The target is an HPt domain-containing protein from Gammaproteobacteria.

Target sequence: MIDKQKFQEIKEIMGDGFDDFIKLFLQELQADIDILQHTADFDIIHLKAHSQKSSCLLMGAIELADIFLHIEQLAKDKKNVVKLIDKLPVLLKKISQIL

Starting nanobody, numbered sequentially along the chain: EVQLVESGGGLVQPGGSLRLSCAASGGTSSNFPWGWFRQAPGKEREFVAAILISSGGTAYADSVKGRFTISADNSKNTAYLQMNSLKPEDTAVYYCAKDFLSPNVDWGQGTLVTVSS

Co-folded model of the target and the binder:
């Protein structure tokens, strides 16, 4: 789910740079999802999940932020994260279609 | 709280180049993006460029694409704006910001760039 008010605020701040900034956000998110799908290193998983949780909260991508929060918590404890990581590509595609 | 100090502004001829710096001190560690904004006389502040700390990915306003480059050195807590092929319409006070998506952005005094013959 996207916080519409937050996106409107970002659009007003960014002006004609908004589309490029959103593309950047989506590109970064896709790149990190690709890394998460191919790594077994819990330190990398924790770092990427923490970073993307923060970015998603700022952009108003609340559903993604919640998933990254849970991945972050599980990775800190070296617990299995595969189920949660597998949700990310579907949510990214959904958010990309709204934007 | 974060203190931001912009520097590197000055007078330059059209077609010239300048490199702006923004040094941050204090505040909390964050993954929030660096941003450069500018305000020309009689106009509202407008976005210029952003860089994400996590990846180094960048975004630009249409008016500066291909001419300006934002970069960051996380070890120095500093962001840069390389401005090439400067035009008179680039004349403005340039501001840096960290966490500019937050509702409580602290703006500094800025650095003046004047592009004139």
């Amino acid at each position: 789910m996207i916080d519409k008010q937050k996106f409107q605020e970002i659009k007003e701040i960014m002006g004609d740079g908004f589309d490029d900034f959103i593309k950047l956000f989506l590109q970064e998110l896709q790149a990190d999802i690709d890394i998460l799908q191919h790594t077994a290193d819990f330190d990398i998983i924790h770092l990427k999940a923490h970073s993307q949780k923060s970015s998603c909260l700022l952009m108003g991508a609340i559903e993604l932020a919640d998933i990254f929060l849970h991945i972050e918590q599980l990775a800190k404890d070296k617990k299995n994260v595969v189920k949660l990581i597998d949700k990310l590509p579907v949510l990214l595609k959904k958010i990309s279609q709204i934007l | 709280e974060v203190q931001l100090v912009e520097s590197g502004g000055g007078l330059v001829q059209p077609g010239g180049s300048l490199r702006l710096s923004c040094a941050a001190s204090g505040g909390t560690s964050s993954n929030f993006p660096w941003g450069w904004f500018r305000q020309a006389p009689g106009k509202e502040r407008e976005f210029v460029a952003a860089i994400l700390i996590s990846s180094g990915g960048t975004a630009y306003a249409d008016s500066v694409k291909g001419r300006f480059t934002i970069s960051a050195d996380n070890s120095k807590n500093t962001a840069y704006l390389q401005m090439n092929s400067l035009k008179p319409e680039d004349t403005a006070v340039y501001y840096c910001a960290k966490d500019f998506l937050s509702p409580n952005v602290d703006w500094g005094q800025g650095t003046l760039v004047t592009v004139s013959s």

All structures and outcomes here are computed predictions, and none has been tested by experiment.

## Variant 1: Ser54Phe

Ser54Phe puts an aromatic ring in CDR2 of the starting binder, which has no reliable placement on the target and so no contacts to assign to the serine. Computed binding is essentially unchanged. The phenylalanine rests against target Ser51, apparently to little benefit, and the starting design remains the parent.

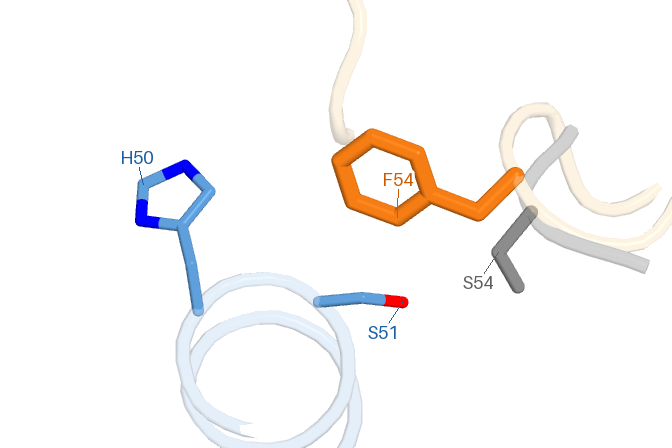
Ser54Phe near target His50 and Ser51, with the old side chain in gray, the new one in orange and target residues in blue. The close-ups each come from a single predicted structure, whose polar contacts are dashed; the text goes by what most predictions agree on, which may be fewer bonds.

## Variant 2: Ala59Lys

Ala59Lys replaces a small CDR2 residue, also without defined contacts, with a long, positively charged one. Predicted affinity decreases. The binder still has no dependable pose, so contacts cannot explain the loss.

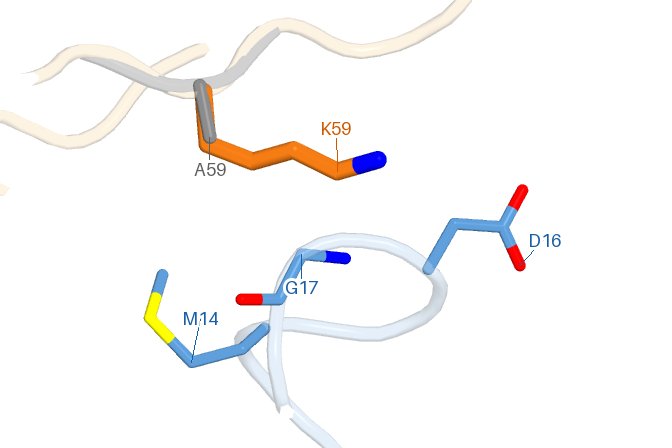
Ala59Lys near target Met14, Asp16 and Gly17, with the old binder superimposed on the new pose.

## Variant 3: Leu52Phe/Ser54Arg

Leu52Phe/Ser54Arg changes two CDR2 residues that have no established partners in the parent. Computed binding goes up sharply, and this variant becomes the parent.

Binder Phe52 settles against target Phe21, Leu24, Phe25 and Glu28, a largely hydrophobic helical surface that should suit an aromatic ring. Binder Arg54 forms a salt bridge with target Asp32, though it also lies near the like charge of target Lys48. This variant alone cannot divide the credit between the swaps.

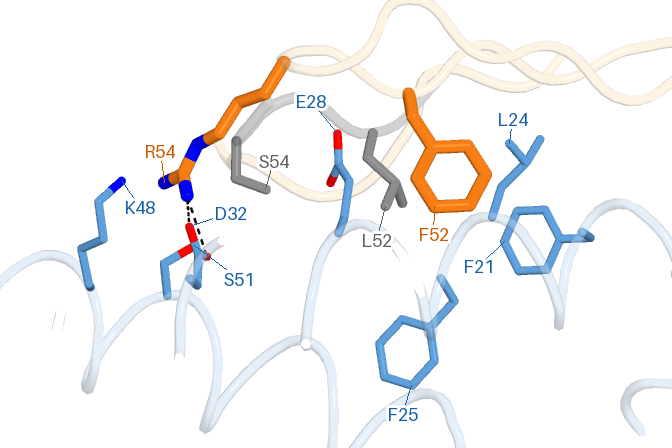
Leu52Phe/Ser54Arg with target Phe21, Leu24, Phe25, Glu28, Asp32 and Lys48.

## Variant 4: Ala59Leu

Ala59Leu enlarges a CDR2 alanine that now sits against target Asp20 and Phe21. The swap is predicted to destabilize the complex. Leucine additionally reaches target Gly17 and Leu24, but binder Phe47 loses target Gly17 and binder Ala50 loses target Phe21. The extra bulk probably holds neighboring parts of the binder off the target.

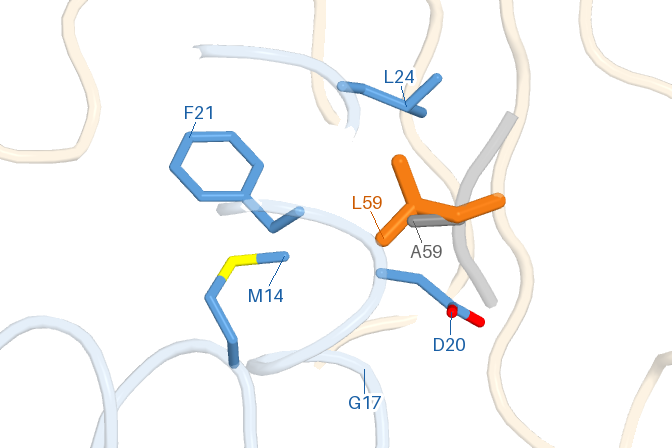
Ala59Leu among target Gly17, Asp20, Phe21 and Leu24.

## Variant 5: Phe52Lys/Asp99Val

Phe52Lys/Asp99Val replaces the ring lying against target Phe21, Leu24, Phe25 and Glu28, along with a CDR3 aspartate touching target Leu58. Predicted affinity decreases steeply, and the binder can no longer be placed with confidence. A charge on the hydrophobic patch is a plausible cause, although the valine may contribute.

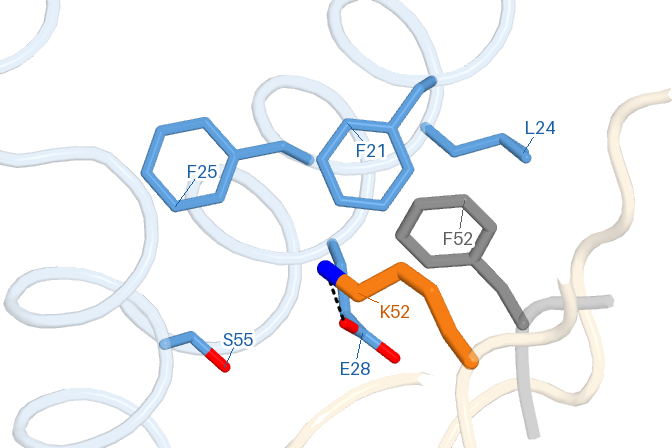
Phe52Lys beside target Phe21, Leu24, Phe25 and Glu28.

## Variant 6: Leu101Met

Leu101Met alters a CDR3 residue whose side chain meets target Ile10, Ile13, Phe21 and Leu58, and whose backbone hydrogen-bonds to target Lys6. Computed binding holds about level, so the parent stays. Methionine retains those contacts and adds target Met14 and Met59. Leucine may already fill this hydrophobic site well enough that more reach adds little.

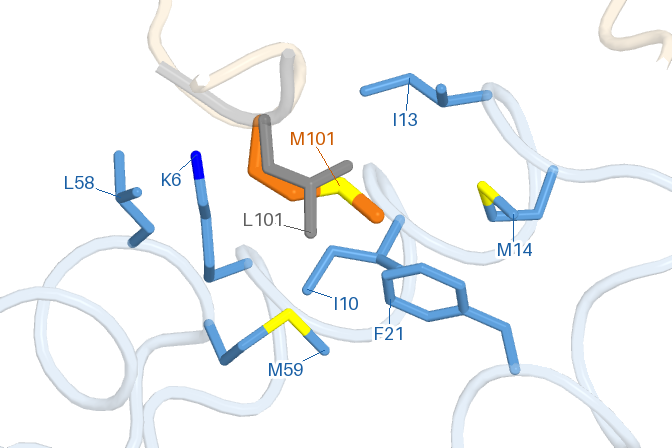
Leu101Met with target Lys6, Ile10, Ile13, Met14, Phe21, Leu58 and Met59.

## Variant 7: Gly57Phe/Ser102Ala

Gly57Phe/Ser102Ala changes a CDR2 glycine that grazes target Leu24 and a CDR3 serine that grazes target Leu58. The pair is predicted to destabilize the complex severely, and no reliable pose remains. The ring may not fit, or the loop may need glycine's backbone freedom, but neither swap is tested alone.

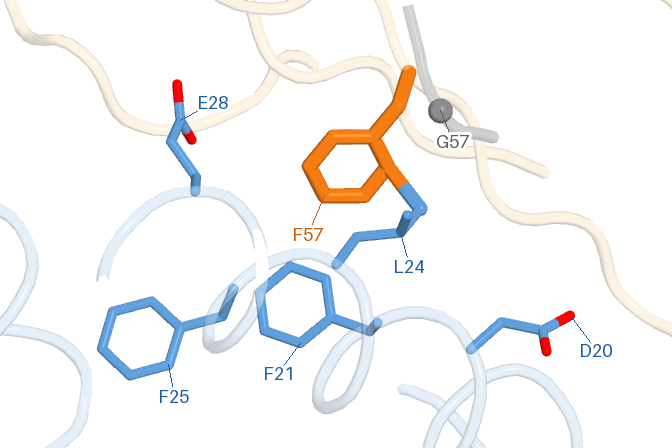
Gly57Phe near target Asp20, Phe21, Leu24, Phe25 and Glu28.

## Variant 8: Phe32Tyr/Gly57Arg

Phe32Tyr/Gly57Arg adds a hydroxyl to the CDR1 ring touching target Phe21, Ser55 and Leu58, and replaces the glycine beside target Leu24. Computed binding falls a long way, leaving the binder's placement uncertain. Burying a hydroxyl and crowding position 57 could each be costly, and their effects cannot be separated here.

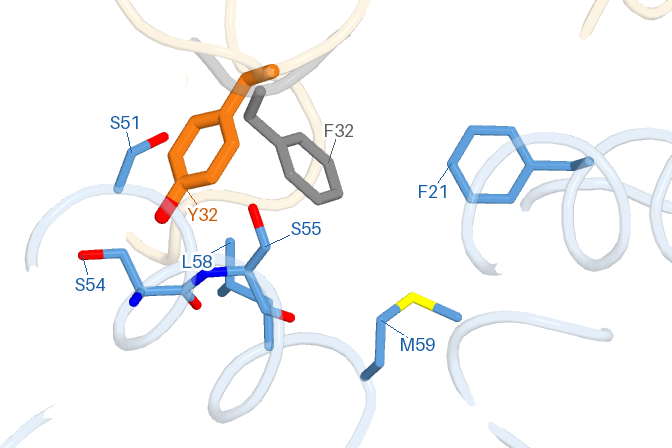
Phe32Tyr near target Phe21, Ser55, Leu58 and Met59.

## Variant 9: Phe32His

Phe32His changes only the CDR1 ring that contacts target Phe21, Ser55 and Leu58. Predicted affinity decreases greatly, and again there is no trustworthy pose. Histidine is aromatic but smaller and more polar, which suggests that this site depends on a large nonpolar face.

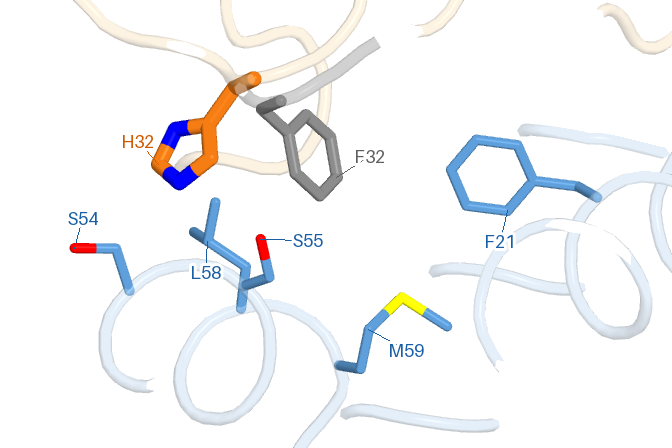
Phe32His with target Phe21, Ser54, Ser55, Leu58 and Met59.

## Variant 10: Thr58Ala/Ser102Ala

Thr58Ala/Ser102Ala trims two peripheral residues, a CDR2 threonine brushing target Leu24 and the CDR3 serine brushing target Leu58. Together the swaps are predicted to stabilize the complex, and both are carried forward.

The alanines make the same marginal contacts, so the gain has no evident structural explanation. Because Ser102Ala is tolerated here, Gly57Phe becomes the likelier source of the loss in variant 7.

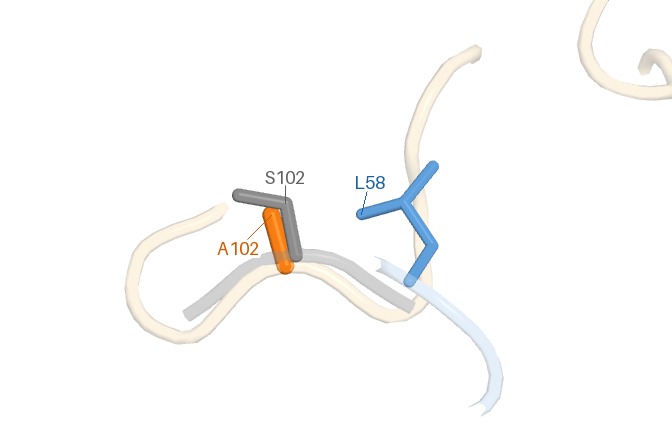
Ser102Ala beside target Leu58.

## Variant 11: Ser29Phe/Phe52Leu

Ser29Phe/Phe52Leu enlarges a CDR1 serine with no lasting target contact and restores leucine where the ring meets target Phe21, Leu24, Phe25 and Glu28. Computed binding goes down sharply.

Binder Phe29 finds no steady partner, and Leu52 keeps only target Phe21 and Leu24. Contacts also shift elsewhere, with binder Phe32 losing target Met59 and binder Phe100 trading target Phe21 for Ile13. Poorer coverage of the helix by position 52 is the likely cause.

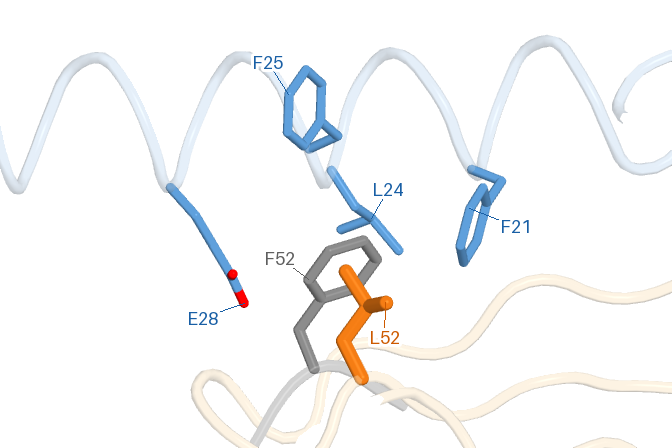
Phe52Leu against target Phe21, Leu24, Phe25 and Glu28.

## Variant 12: Ser55Ile

Ser55Ile replaces a binder CDR2 serine that hydrogen-bonds to target Glu28 through both backbone and side chain. Predicted affinity stays about the same, and the swap is not kept. Isoleucine gives up those bonds and lies against target Leu24, Gln27 and Glu28, so nonpolar contact seems to make up for them.

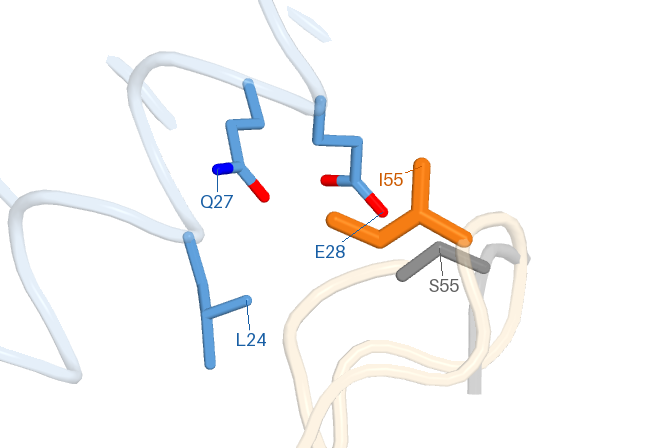
Binder Ser55Ile with target Leu24, Gln27 and Glu28.

## Variant 13: Phe32Asn/Phe52Lys

Phe32Asn/Phe52Lys makes two aromatic positions polar. In the parent, binder Phe32 touches target Ser55, Leu58 and Met59, while binder Phe52 covers target Phe21, Leu24, Phe25 and Glu28. The swaps are predicted to destabilize the complex greatly.

The asparagine retains only target Leu58. The lysine gains a salt bridge to target Glu28 and a hydrogen bond to target Ser55 but leaves both target phenylalanines, and binder Arg54 loses its bridge to target Asp32. The new polar bonds apparently cannot repay the lost hydrophobic burial.

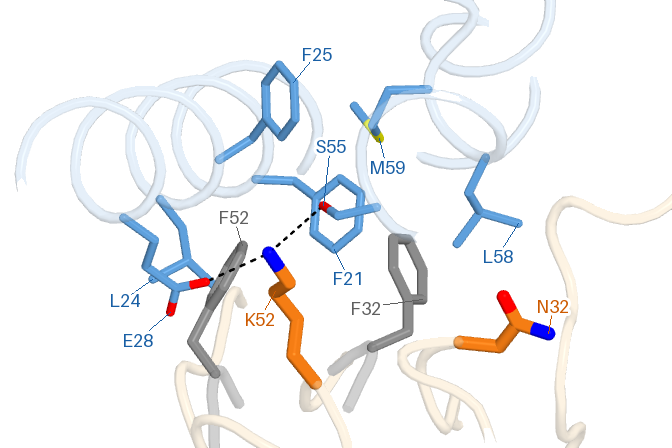
Phe32Asn/Phe52Lys with target Phe21, Leu24, Phe25, Glu28, Ser55, Leu58 and Met59.

## Variant 14: Phe52Leu

Phe52Leu, this time alone, replaces the ring against target Phe21, Leu24, Phe25 and Glu28. The result is a large decrease in predicted affinity.

Leucine keeps these partners except Phe25, while binder Asp99 loses target Leu58 and binder Leu101 loses target Ile13. Hydrophobicity alone seems insufficient without the ring's shape and reach. This swap could account for the loss in variant 11, and it points to a major role for Leu52Phe in variant 3.

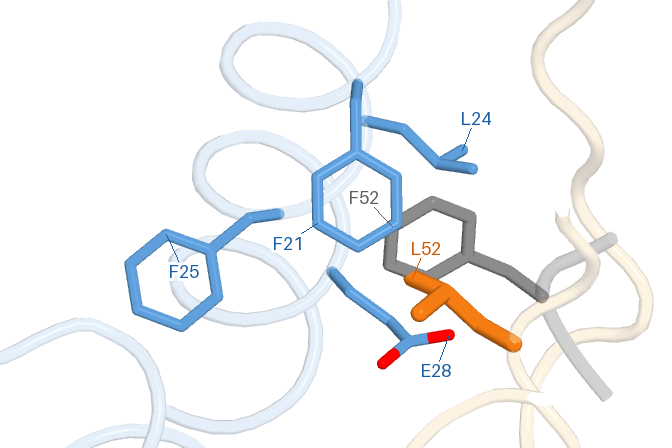
Phe52Leu as a single swap, beside target Phe21, Leu24, Phe25 and Glu28.

## Variant 15: Pro33Ala

Pro33Ala replaces a CDR1 proline resting on target Phe21. Computed binding goes up, making this variant the parent.

The alanine has no steady target contact, but other residues rearrange. Binder Phe32 gains target Phe25, and binder Phe52 releases target Glu28. Binder Arg54 moves against target Glu28 and Ser51, leaving both the Asp32 salt bridge and the repulsion from Lys48. Removing proline's constraint may let the loops seat better.

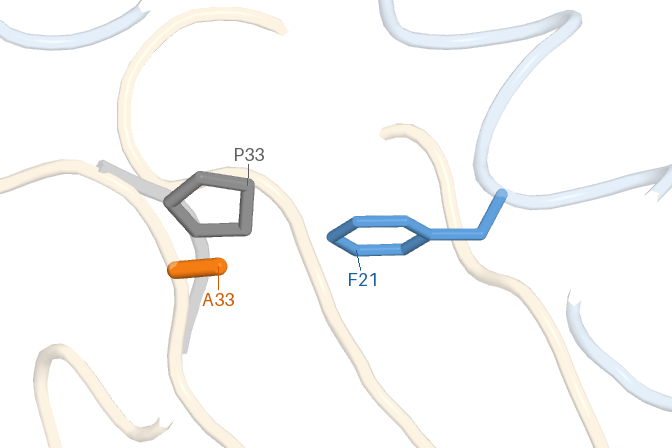
Pro33Ala next to target Phe21.

## Variant 16: Phe32Val/Phe100Gln

Phe32Val/Phe100Gln replaces the CDR1 ring touching target Phe21, Phe25, Ser55, Leu58 and Met59, and a CDR3 ring touching target Met14 and Phe21. Predicted affinity decreases.

Valine reaches only target Ser54, Ser55 and Leu58, and glutamine merely skims Leu58. Binder Leu101 picks up target Leu58 but loses its backbone bond to target Lys6. Both swaps withdraw nonpolar surface from around target Phe21, so either or both may be responsible.

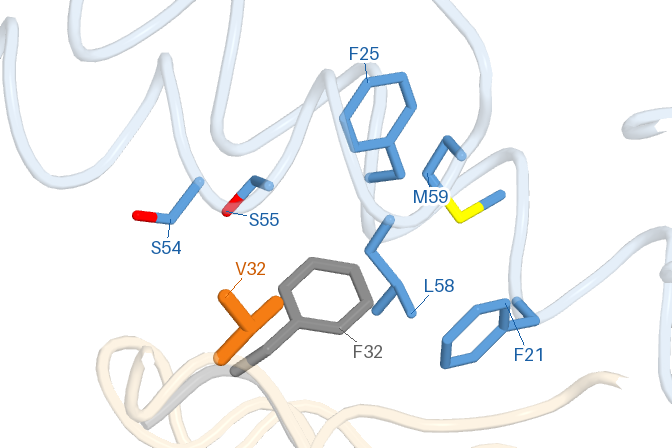
Phe32Val with target Phe21, Phe25, Ser54, Ser55, Leu58 and Met59.

## Variant 17: Leu101Met

Leu101Met returns in a parent where the leucine touches target Ile10 and Phe21 and makes its backbone bond to target Lys6. The swap is predicted to stabilize the complex and is carried forward.

Methionine preserves those contacts and extends to target Leu58 and Met59. Among other shifts, binder Ala33 takes over from Phe32 in touching target Phe21, and binder Asp99 regains target Leu58. In the parent of variant 6, leucine already reached Leu58. Here it does not, which may be why the longer side chain now helps.

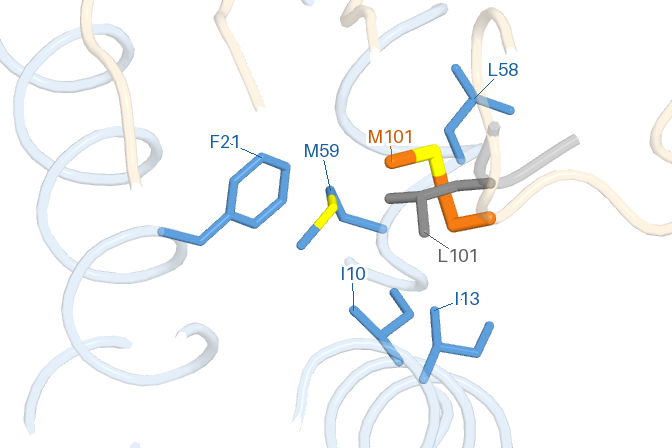
Leu101Met among target Ile10, Ile13, Phe21, Leu58 and Met59.

## Variant 18: Ala33Val/Arg54Lys

Ala33Val/Arg54Lys changes the alanine on target Phe21 and the arginine that forms a salt bridge with target Glu28, touches target Ser51 and hydrogen-bonds to target Ser55. Computed binding shows little change, and the parent stands.

Valine keeps the Phe21 contact. Lysine lies along target Glu28 and pairs with target Asp32, close to target Lys48. The two nearby acids seem to offer a positive side chain comparable alternatives.

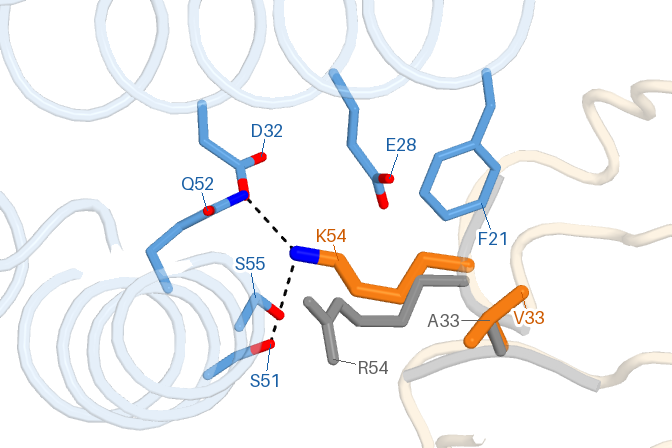
Ala33Val/Arg54Lys with target Phe21, Glu28, Asp32, Ser51 and Ser55.

## Variant 19: Phe52Trp

Phe52Trp enlarges the CDR2 ring seated on target Phe21, Leu24 and Phe25. Predicted affinity drops steeply.

Tryptophan keeps those partners, adds target Met59 and hydrogen-bonds to the backbone of target Phe21. However, binder Phe32 loses target Phe25 and Met59, and binder Arg54 shifts from target Ser51 toward Asp32. The larger ring probably gains its contacts by displacing Phe32 from a surface they share.

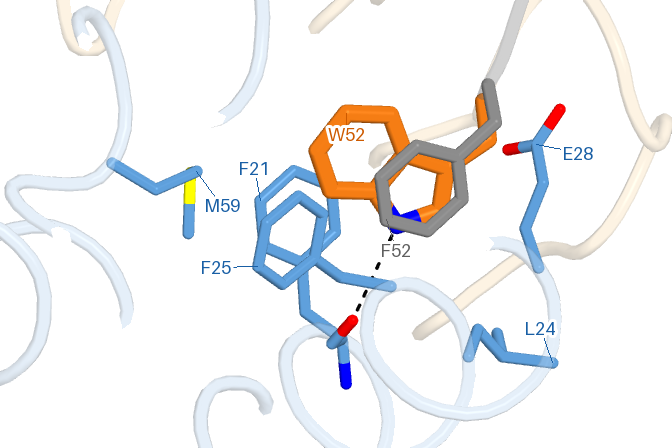
Phe52Trp with target Phe21, Leu24, Phe25, Glu28 and Met59.

## What this target wants from a binder

The best design is variant 17, which carries Pro33Ala/Leu52Phe/Ser54Arg/Thr58Ala/Leu101Met/Ser102Ala. Its computed binding is far above that of the start, and its interface is predicted with confidence.

Final sequence: EVQLVESGGGLVQPGGSLRLSCAASGGTSSNFAWGWFRQAPGKEREFVAAIFIRSGGAAYADSVKGRFTISADNSKNTAYLQMNSLKPEDTAVYYCAKDFMAPNVDWGQGTLVTVSS

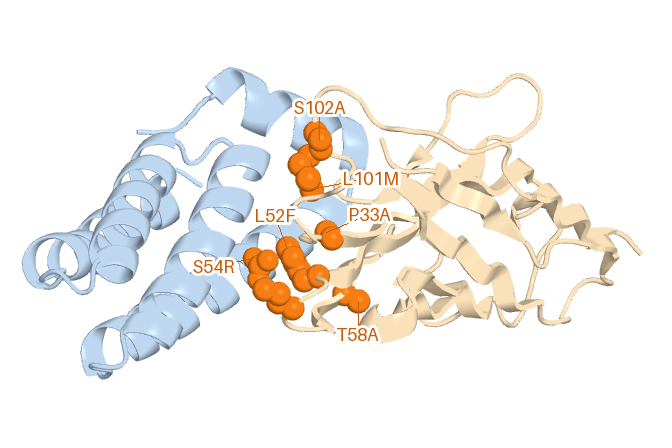
The final complex, with the target in pale blue, the binder in pale orange and side chains that differ from the start as orange spheres.

The predictions favor well-fitted hydrophobic coverage of the helical face around target Phe21, Phe25, Leu58 and Met59. Binder positions 52 and 32 both prefer phenylalanine, the first lying on target Phe21, Leu24 and Phe25, the second on target Phe25, Ser55, Leu58 and Met59. In CDR3, Phe100 covers target Ile13, Met14 and Phe21, while a flexible methionine at 101 spans from target Ile10 to Met59 and bonds to target Lys6 through its backbone.

At the rim, the models accept arginine or lysine at binder position 54, near target Glu28 and Asp32, and serine or isoleucine at 55. They prefer alanine to proline at 33, and favor alanines at 58 and 102 as a pair. The binder's framework also makes contacts that no swap tests: Phe37 with target Ile13, Phe47 with target Met14 and Gly17, Asp62 with target Asp16, and a salt bridge from Lys65 to target Asp20.

The predictions argue against leucine, tryptophan or lysine at binder position 52, smaller or more polar residues at 32, and bulk at 59 and probably 57. Added contacts are a poor guide when they cost neighboring residues theirs, and a neutral swap can be worth repeating once its surroundings have changed.